# Fitting an antibody to the loops of a lupin phytocyanin

A surface made mostly of loops poses an awkward chemical problem. Exposed backbone groups need hydrogen-bond partners, charged side chains need to keep their water or find an opposite charge, and the nonpolar patches between them are small. Our site, on a phytocyanin domain-containing protein from Lupinus, mixes all of these.

Target: MVASMLFSMLVFYLKMVHAETYTVGDERGWTYNLAGWTEGKHFKIGDRVVFKYDPRKYDVVVIIGNKKAYDECITPAETVVYNTGNDEFLLSGGVNYFISNIPGQCEAGLKLAIETE

Starting antibody Fv: VH: DVQLQESGPSLVKPSQTLSLTCSVTGDSDELDVWSWIRKFPGNRLEYMGYVAPGDITYYNPSLKSRISITRDTSKNQYYLDLNSVTTEDTATYYCANINRGYWGQGTLVTVSA VL: DIVLTQSPATLSVTPGNSVSLSCRASQSVSNNLHWYQQKSHESPRLLIKFASQLVSGIPSRFSGSGSGTDFTLSINSVETEDFGMYFCQQDRNNQVTFGGGTKLEIK

Structure prediction before any mutation:
Amino acid sequence: MVASMLFSMLVFYLKMVHAETYTVGDERGWTYNLAGWTEGKHFKIGDRVVFKYDPRKYDVVVIIGNKKAYDECITPAETVVYNTGNDEFLLSGGVNYFISNIPGQCEAGLKLAIETE
Amino acid sequence: DVQLQESGPSLVKPSQTLSLTCSVTGDSDELDVWSWIRKFPGNRLEYMGYVAPGDITYYNPSLKSRISITRDTSKNQYYLDLNSVTTEDTATYYCANINRGYWGQGTLVTVSA
Amino acid sequence: DIVLTQSPATLSVTPGNSVSLSCRASQSVSNNLHWYQQKSHESPRLLIKFASQLVSGIPSRFSGSGSGTDFTLSINSVETEDFGMYFCQQDRNNQVTFGGGTKLEIK
């Protein structure tokens, strides 16, 4: 019982140590036309993404598994709009969709899809 | 620090096109979204539409066949055209960057024969 | 089609007293509700963003609360410069709509 618990805690710890944190857009931050930023990156469940931006200019909404809402730039009624300028999200399985809810921005390309492997 | 100034005619005849210019100075960005809003007599505000980067536009469905919003980023100017006006289009017109809270002072346009 | 309904339409108050202005949305806008003040012959002035975030430079006697469909703007100890129109505005789902306004006037 104790050895099984210690092994499980060790496995969990090792998975936590291998998680990555990405600053979306690197030095550009959360801005327009970031689709190319994901190239060469291998996102995993539990990795973190950080959205850095001027909160007077931008916001961010995460939409899990809803490609239609992402494509049409629709913020579902139950979702929360984040506007701290330094928003962190843990990646879920599947495609994690991020859009701006500020009118016009998502439509003009302020959006990003991140698929976990 | 952004300043917006609407300019254009204060009197327009019915059936003509209302054309307004928004001139923006200060800390503006080509990536900003610029909106037009009008306030009718009686204090009702109506969102008219926006122009966004890449010349992406949105128009209020109630105005869709009559409205055009364009921009000249080299002059930092944003334009409203409203076709076929009637006396019901009499209002104070504002340009704005709504999400940053910047509004022009507004320009009253009267539509009268 | 998100309709914002403000009440009361007119609110008379003696300076020094506190007031609350109501805004109700026809469907949830989460925290995407913003408050403006507009005085005669002036442009709208943003007071509160995202239901409760006081804008820099706005006096601390202003505060906002609420989420979803029911929102409140509160003014603690109204001052004479506070009289004028107050509008709520939402910007959910690429829709920008305004409430009909509340006129705050001297009693």
């Amino acid at each position: 019982m104790v050895a099984s618990m210690l092994f499980s805690m060790l496995v969990f710890y090792l998975k936590m140590v291998h998680a990555e944190t990405y600053t979306v857009g690197d030095e550009r931050g959360w801005t327009y036309n970031l689709a190319g930023w994901t190239e060469g990156k291998h996102f995993k469940i539990g990795d973190r993404v950080v959205f850095k931006y001027d909160p007077r200019k931008y916001d961010v909404v995460v939409i899990i598994g809803n490609k239609k809402a992402y494509d049409e730039c629709i913020t579902p009624a139950e979702t929360v709009v984040y506007n701290t300028g330094n928003d962190e999200f843990l990646l879920s399985g599947g495609v994690n969709y991020f859009i701006s809810n500020i009118p016009g921005q998502c439509e003009a390309g302020l959006k990003l899809a991140i698929e976990t492997e | 620090d952004v300043q917006l100034q609407e300019s254009g005619p204060s009197l327009v005849k019915p059936s003509q096109t209302l054309s307004l210019t928004c001139s923006v100075t200060g800390d503006s960005d080509e990536l900003d979204v610029w909106s037009w809003i009008r306030k009718f007599p009686g204090n009702r505000l109506e969102y008219m539409g926006y122009v966004a980067p890449g010349d992406i536009t949105y128009y209020n469905p109630s105005l869709k066949s009559r409205i055009s919003i364009t921009r000249d980023t080299s002059k930092n100017q944003y334009y409203l055209d409203l076709n076929s006006v009637t006396t019901e289009d009499t209002a104070t017109y504002y340009c704005a960057n709504i999400n940053r809270g910047y509004w022009g002072q507004g320009t009253l346009v009267t539509v009268s024969a | 089609d998100i309709v914002l309904t403000q009440s009361p339409a007119t609110l008379s108050v003696t300076p020094g007293n506190s007031v609350s202005l109501s805004c109700r949305a026809s469907q949830s806008v989460s925290n995407n509700l913003h408050w403006y003040q507009q005085k005669s012959h002036e442009s709208p002035r943003l007071l509160i963003k995202f239901a409760s975030q006081l804008v820099s430079g706005i006096p601390s006697r202003f505060s906002g609360s609420g989420s979803g469909t029911d929102f409140t703007l509160s003014i603690n100890s109204v001052e004479t410069e506070d009289f004028g129109m107050y509008f709520c505005q939402q910007d959910r789902n690429n829709q920008v709509t305004f409430g009909g306004g509340t006129k705050l006037e001297i009693k």

Residues are numbered sequentially along each chain, not by an antibody scheme. Antibody residues are marked heavy or light, and all others belong to the target. Every structure and outcome here is a computed prediction, untested at the bench. Each round mutates the baseline, the best design so far, and is compared with it.

## Around target G104 and K57

Problem: In round 1, what do heavy D29->N, L31->K, Y50->W and N99->P do?

Solution: They are expected to reduce affinity sharply, and no reliable binding pose emerges. In the baseline, heavy D29 forms a salt bridge with target K57, heavy L31 touches target Y32, and heavy Y50 and N99 hydrogen-bond to the backbones of target G104 and K57. Losing the acid, the hydroxyl and the amide together may be too much.

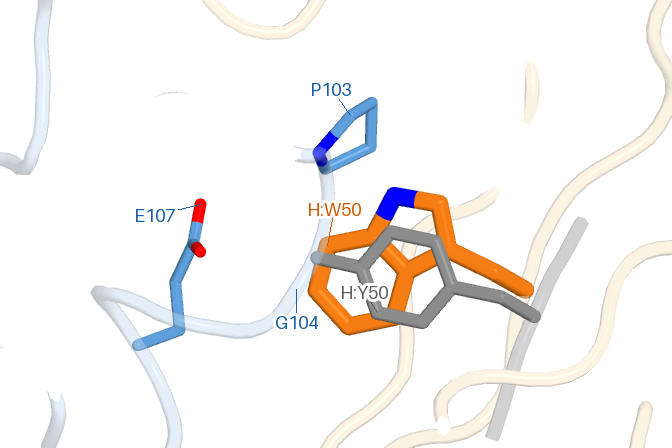
Heavy Y50->W near target P103, G104 and E107, with the old side chain gray, the new one orange and target residues blue. The close-ups each come from a single predicted structure, whose polar contacts are dashed; only those that persist from model to model count as bonds in the text.

Problem: Round 2 tries heavy Y50->R and N99->H with light K49->V and F50->M. How does it compare?

Solution: This set is expected to enhance affinity and becomes the baseline. Heavy R50 trades its bond to target G104 for a salt bridge with E107. Heavy H99 keeps the bond to the K57 backbone and the contact with I102, and now also rests against K57. Light V49 removes a positive charge near target R56, plausibly easing repulsion, while light M50 keeps contact with V81 but loses N83. No mutation can take sole credit.

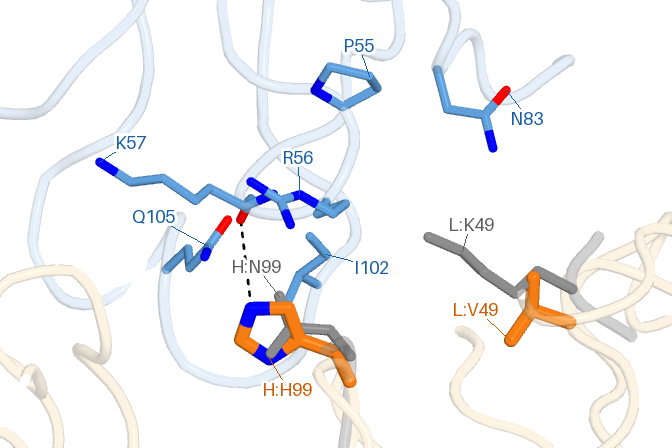
Heavy N99->H and light K49->V near target R56, K57 and I102.

Problem: What happens in round 3, with heavy R50->Y and light R92->N?

Solution: The pair is expected to reduce affinity. Heavy Y50 swaps the E107 salt bridge back for the G104 bond. Light R92 lies against target T75 and hydrogen-bonds to P76 and T79, whereas the shorter asparagine only grazes N101, apparently lacking the reach.

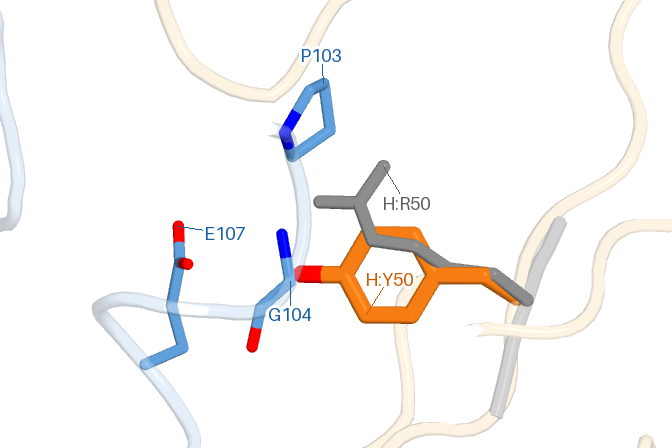
Heavy R50->Y beside target P103, G104 and E107.

Problem: Round 4 combines heavy R50->Y, H99->L and R100->G with light Q53->S. What follows?

Solution: Expected affinity falls steeply, with no dependable pose. In the baseline, heavy H99 bonds to the target K57 backbone, heavy R100 to the R56 backbone, and light Q53 to N83. Leucine has no polar side chain and serine is short, so these links may suffer along with the E107 salt bridge.

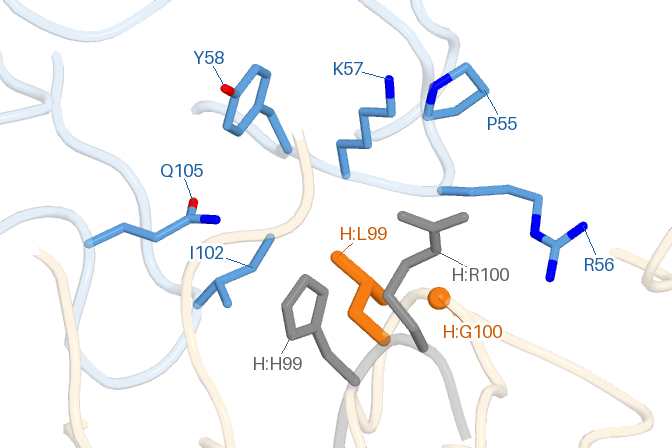
Heavy H99->L and R100->G near target R56, K57 and I102.

## The light CDR3 loop and its neighbours

Problem: How does round 5 fare with heavy P53->L and light R92->N, N93->T and N94->I?

Solution: It is expected to reduce affinity greatly, and its placement is uncertain. Light R92, N93 and N94 normally bond to target backbone at C73, T75, P76, T79 and G104, and light N94 also bonds to E107. Rewriting the whole stretch probably breaks that network, obscuring any effect of heavy L53 near target Y32 and A108.

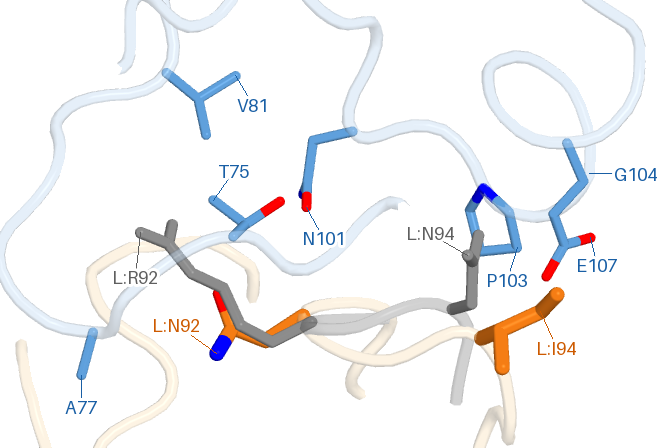
Light N94->I and R92->N, laid onto the baseline pose near target T75, G104 and E107.

Problem: What about round 6, with heavy R50->Y and light N32->S, R92->Y and N94->K?

Solution: Expected affinity is about unchanged, so the baseline stays. Light Y92 preserves the T75 contact and the backbone bonds to target P76 and T79. Light K94 gives up its old partners for the E72 backbone, light S32 gains a bond to N101, and heavy Y50 again trades E107 for G104. Gains and losses may cancel.

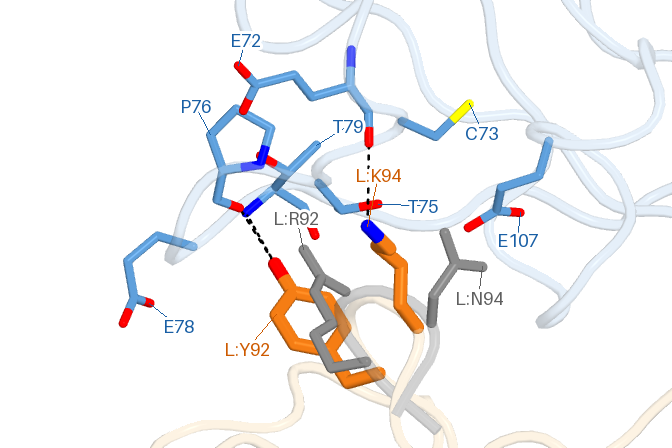
Light R92->Y and N94->K near target E72, T75, P76 and T79.

Problem: Round 7 brings heavy R50->Y and R100->P with light R92->K and N94->L. Where does that lead?

Solution: The variant is expected to reduce affinity severely and has no trustworthy pose. Light L94 cannot offer the amide that bonds to target E107, and lysine lacks the broad bonding head that light R92 presents to P76 and T79. Proline may also distort heavy CDR3 beside target R56.

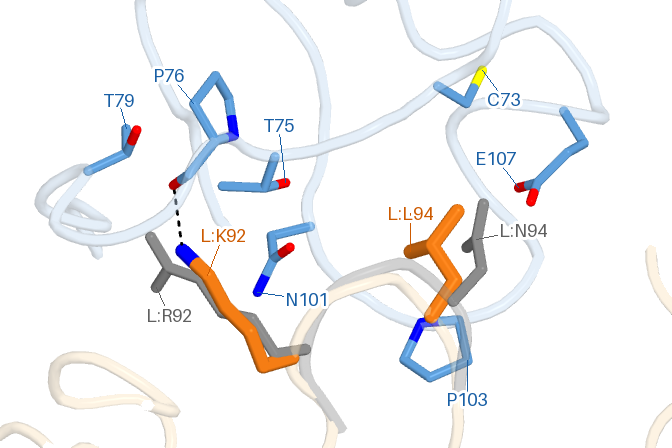
Light N94->L and R92->K near target T75, T79 and E107.

## Across the site, from target Y32 to T79

Problem: In round 8, what comes of heavy D32->V and P53->R with light S30->T and D91->N?

Solution: A large drop in affinity is expected. Heavy V32 still touches target Y32 but loses the aspartate's bonds to Y32 and Q105, and heavy R100 leaves R56. These losses may outweigh new backbone bonds from heavy R53 to A108, light T30 to T79 and light N91 to N101, though the contacts do not readily explain so big a drop.

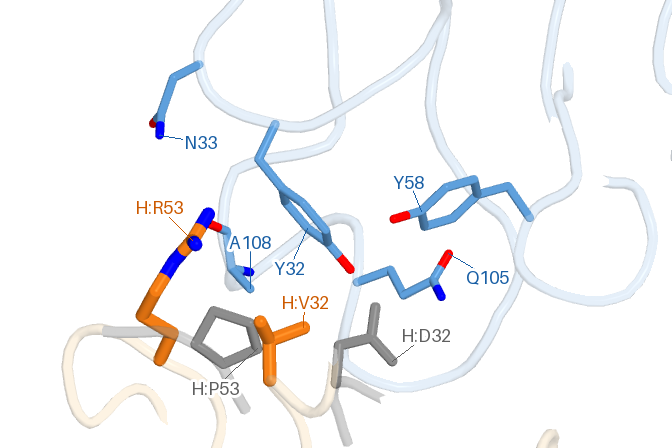
Heavy D32->V and P53->R near target Y32, Q105 and A108.

Problem: How do heavy R50->K and light N32->G, D91->Y and R92->K perform in round 9?

Solution: They are expected to reduce affinity heavily, leaving the pose unresolved. Light D91 sits against target P103, where tyrosine may be too bulky. The lysines keep their charge but may not reproduce how the arginines meet target E107, P76 and T79.

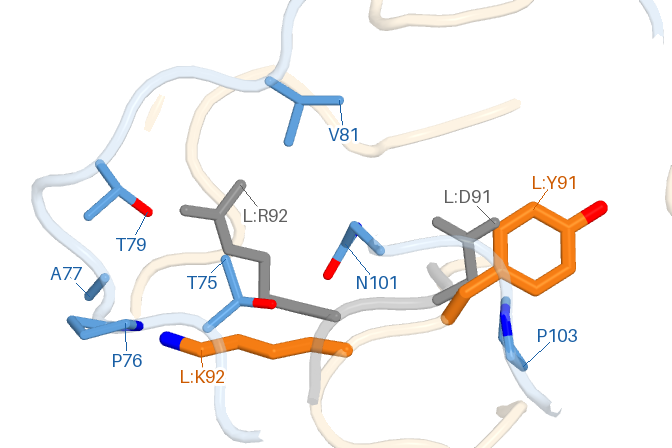
Light R92->K and D91->Y, laid onto the baseline pose near target P76, T79 and P103.

Problem: Round 10 pairs heavy H99->P with light M50->L. What is the effect?

Solution: Expected affinity goes down. Heavy P99 keeps contact with target I102 but loses K57, and neighbouring heavy R100 loses its bond to the R56 backbone. Light L50 adds N83 to its V81 contact, so the proline is the likelier cause.

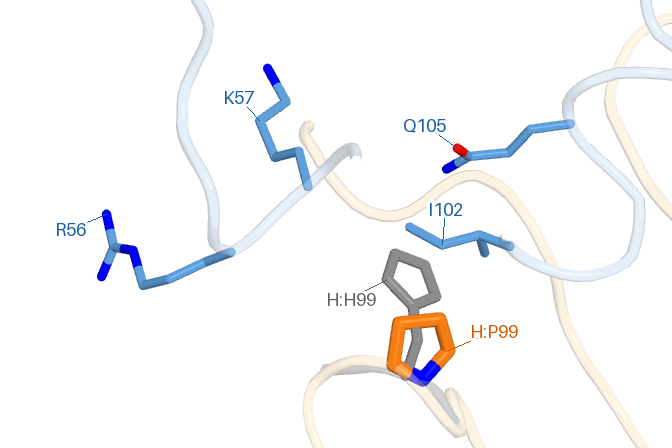
Heavy H99->P near target R56, K57 and I102.

Problem: What do heavy P53->E, H99->I and R100->G with light R92->N yield in round 11?

Solution: They are expected to reduce affinity markedly, and no convincing pose appears. Heavy E53 brings charge to the largely nonpolar patch at target Y32 and A108. Heavy I99 has no side-chain donor for the K57 backbone, and light N92 again shortens the reach toward T79.

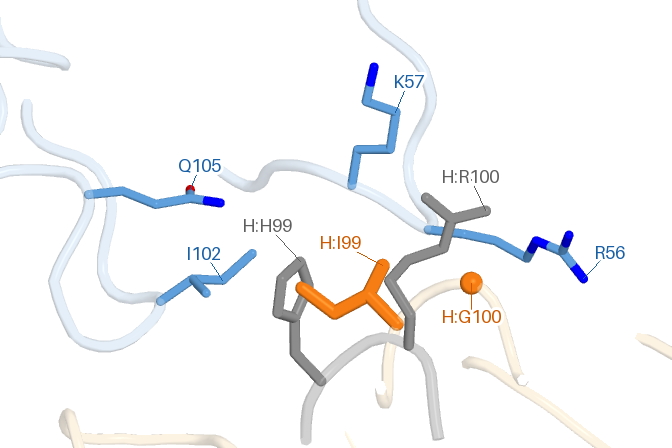
Heavy H99->I and R100->G near target R56, K57 and I102.

## The target E78 to N83 stretch

Problem: Round 12 introduces heavy R50->Y with light S30->P, N32->S and M50->L. How does it do?

Solution: The combination is expected to enhance affinity and is carried forward as the baseline. Light S30 only brushes the target, whereas proline settles against E78, T79 and V80, and neighbouring light N31 gains a bond to the V81 backbone. Light L50 covers V81 and N83, while light S32 stays peripheral. A closer fit here is a plausible cause. Heavy Y50 returns to G104, so its position's salt bridge with E107 looks dispensable.

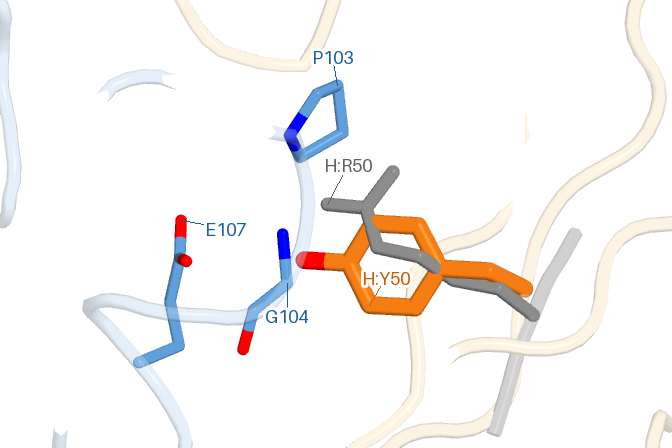
Heavy R50->Y beside target P103, G104 and E107.

Problem: In round 13, what results from heavy P53->Y and I56->R with light P30->L and N93->Q?

Solution: Expected affinity is far lower, and the pose is unreliable. All the new side chains are larger. They may crowd target E107 and A108 on the heavy side, and upset the light-chain fit along E78 to V80 and the bond to the T75 backbone.

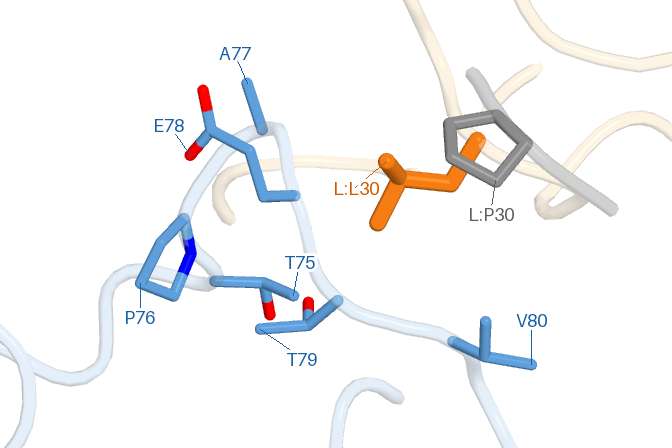
Light P30->L near target E78, T79 and V80.

## Heavy CDR3 and target R56

Problem: Round 14 tests heavy R100->W and light N94->F. What do these aromatic rings do?

Solution: They are expected to reduce affinity substantially. Heavy W100 still lies against target R56 and K57 and removes a like-charge pairing, but loses the bond to the R56 backbone. Light F94 touches E107 without the former bonds to it and to G104. Nonpolar contact seems a poor substitute here.

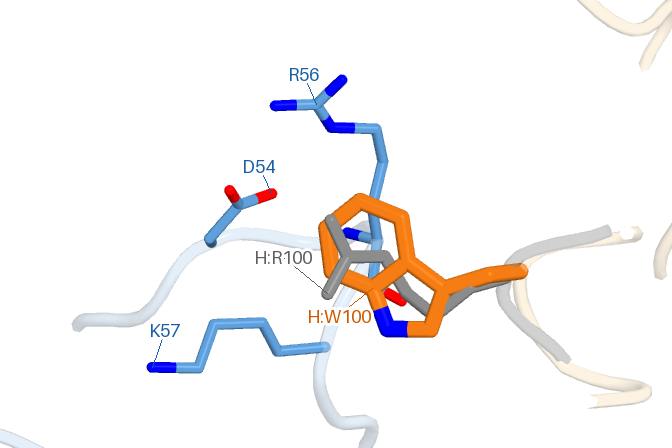
Heavy R100->W near target D54, R56 and K57.

Problem: How does round 15 turn out, with heavy H99->P and R100->G plus light D91->N and R92->N?

Solution: A steep loss of affinity is expected. Heavy G100 bonds to target R56 through its backbone, and light N91 still rests on P103. However, heavy P99 lets go of K57 and light N92 loses P76 and T79, echoing rounds 10 and 3.

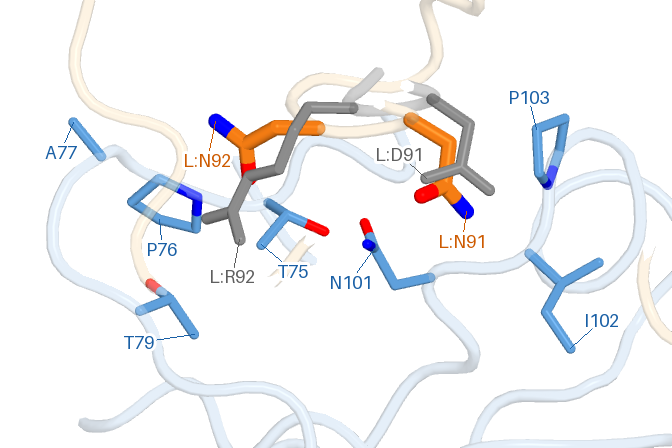
Light R92->N and D91->N near target P76, T79 and P103.

Problem: What do heavy P53->I and R100->G do in round 16?

Solution: Together they are expected to enhance affinity, giving a new baseline. Heavy I53 extends the A108 contact to target Y32. Heavy G100 removes the positive charge beside R56 while bonding to it through the backbone, and heavy H99 gains a bond to Q105. Either mutation could drive the gain. Earlier variants with this glycine all replaced heavy H99 too, which may help explain their losses.

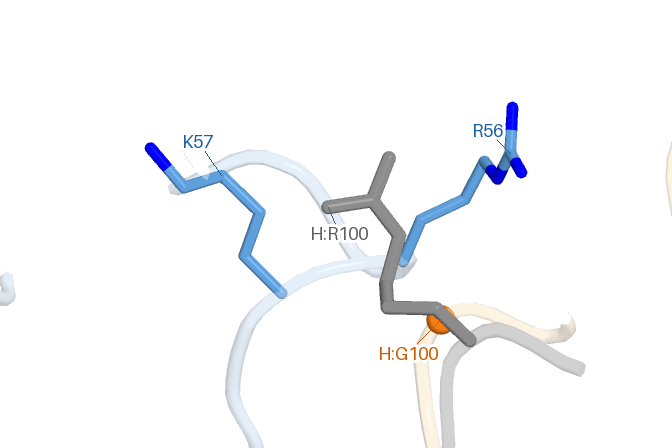
Heavy R100->G beside target R56 and K57.

## Contacts at target P103 and T75

Problem: Round 17 makes heavy V33->L and Y50->K with light N31->F and Q53->S. What is the outcome?

Solution: These are expected to reduce affinity drastically, with no credible pose. Heavy V33 and Y50 sit against target G104, where a larger leucine and a ringless lysine may fit badly. Light F31 also removes the amide beside the V81 backbone, while light Q53 has little contact to lose.

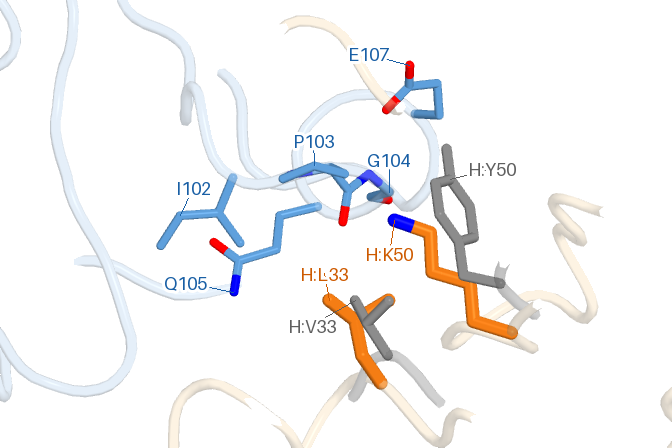
Heavy Y50->K and V33->L near target P103, G104 and E107.

Problem: In round 18, how do heavy Y50->M and light P30->Q, R92->N and N93->L fare?

Solution: Expected affinity drops a long way, and the model cannot place the antibody securely. Heavy M50 lacks the hydroxyl for target G104. The light mutations replace residues that hold T75 through V80, probably loosening both chains at once.

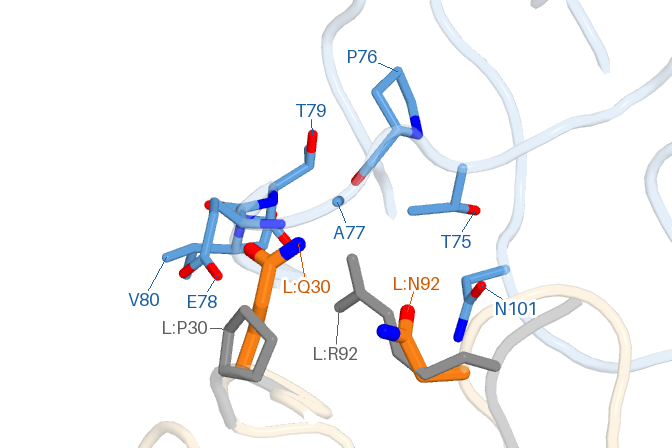
Light P30->Q and R92->N, laid onto the baseline pose near target P76, E78 and T79.

## What this target wants

The best design comes from round 16, with a confidently modelled interface and far better expected affinity than the start. It carries heavy P53->I, N99->H and R100->G, and light S30->P, N32->S, K49->V and F50->L.

Final design: VH: DVQLQESGPSLVKPSQTLSLTCSVTGDSDELDVWSWIRKFPGNRLEYMGYVAIGDITYYNPSLKSRISITRDTSKNQYYLDLNSVTTEDTATYYCANIHGGYWGQGTLVTVSA VL: DIVLTQSPATLSVTPGNSVSLSCRASQSVPNSLHWYQQKSHESPRLLIVLASQLVSGIPSRFSGSGSGTDFTLSINSVETEDFGMYFCQQDRNNQVTFGGGTKLEIK

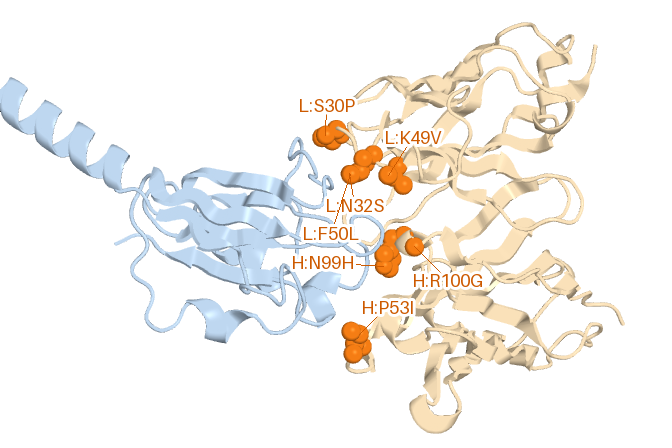
The whole final complex, with the target pale blue, the antibody pale orange and side chains that differ from the start as orange spheres.

Because mutations come in groups, the preferences are inferred. On the light chain, the predictions favor hydrogen-bond donors along the exposed target backbone: a long side chain at light 92 (arginine, with tyrosine apparently tolerated) for P76 and T79, and asparagines at light 31, 93 and 94 for V81, T75 and E107. Light P30 and L50 supply compact nonpolar contact from target E78 to N83, and light D91 rests on P103.

On the heavy chain, they favor tyrosine or arginine at heavy 50 over target P103 and G104, with the small heavy V33 alongside. Heavy D32 bonds to target Y32 and Q105, and isoleucine suits heavy 53 at Y32 and A108, although the similar leucine appears in a losing set. Histidine fits heavy 99 among target K57, I102 and Q105, with glycine at heavy 100 beside R56.

The predictions argue against asparagine or lysine at light 92, nonpolar residues at light 94 or heavy 99, and charged or aromatic residues at heavy 53. They also suggest keeping positive charge away from target R56, provided the nearby hydrogen bonds survive.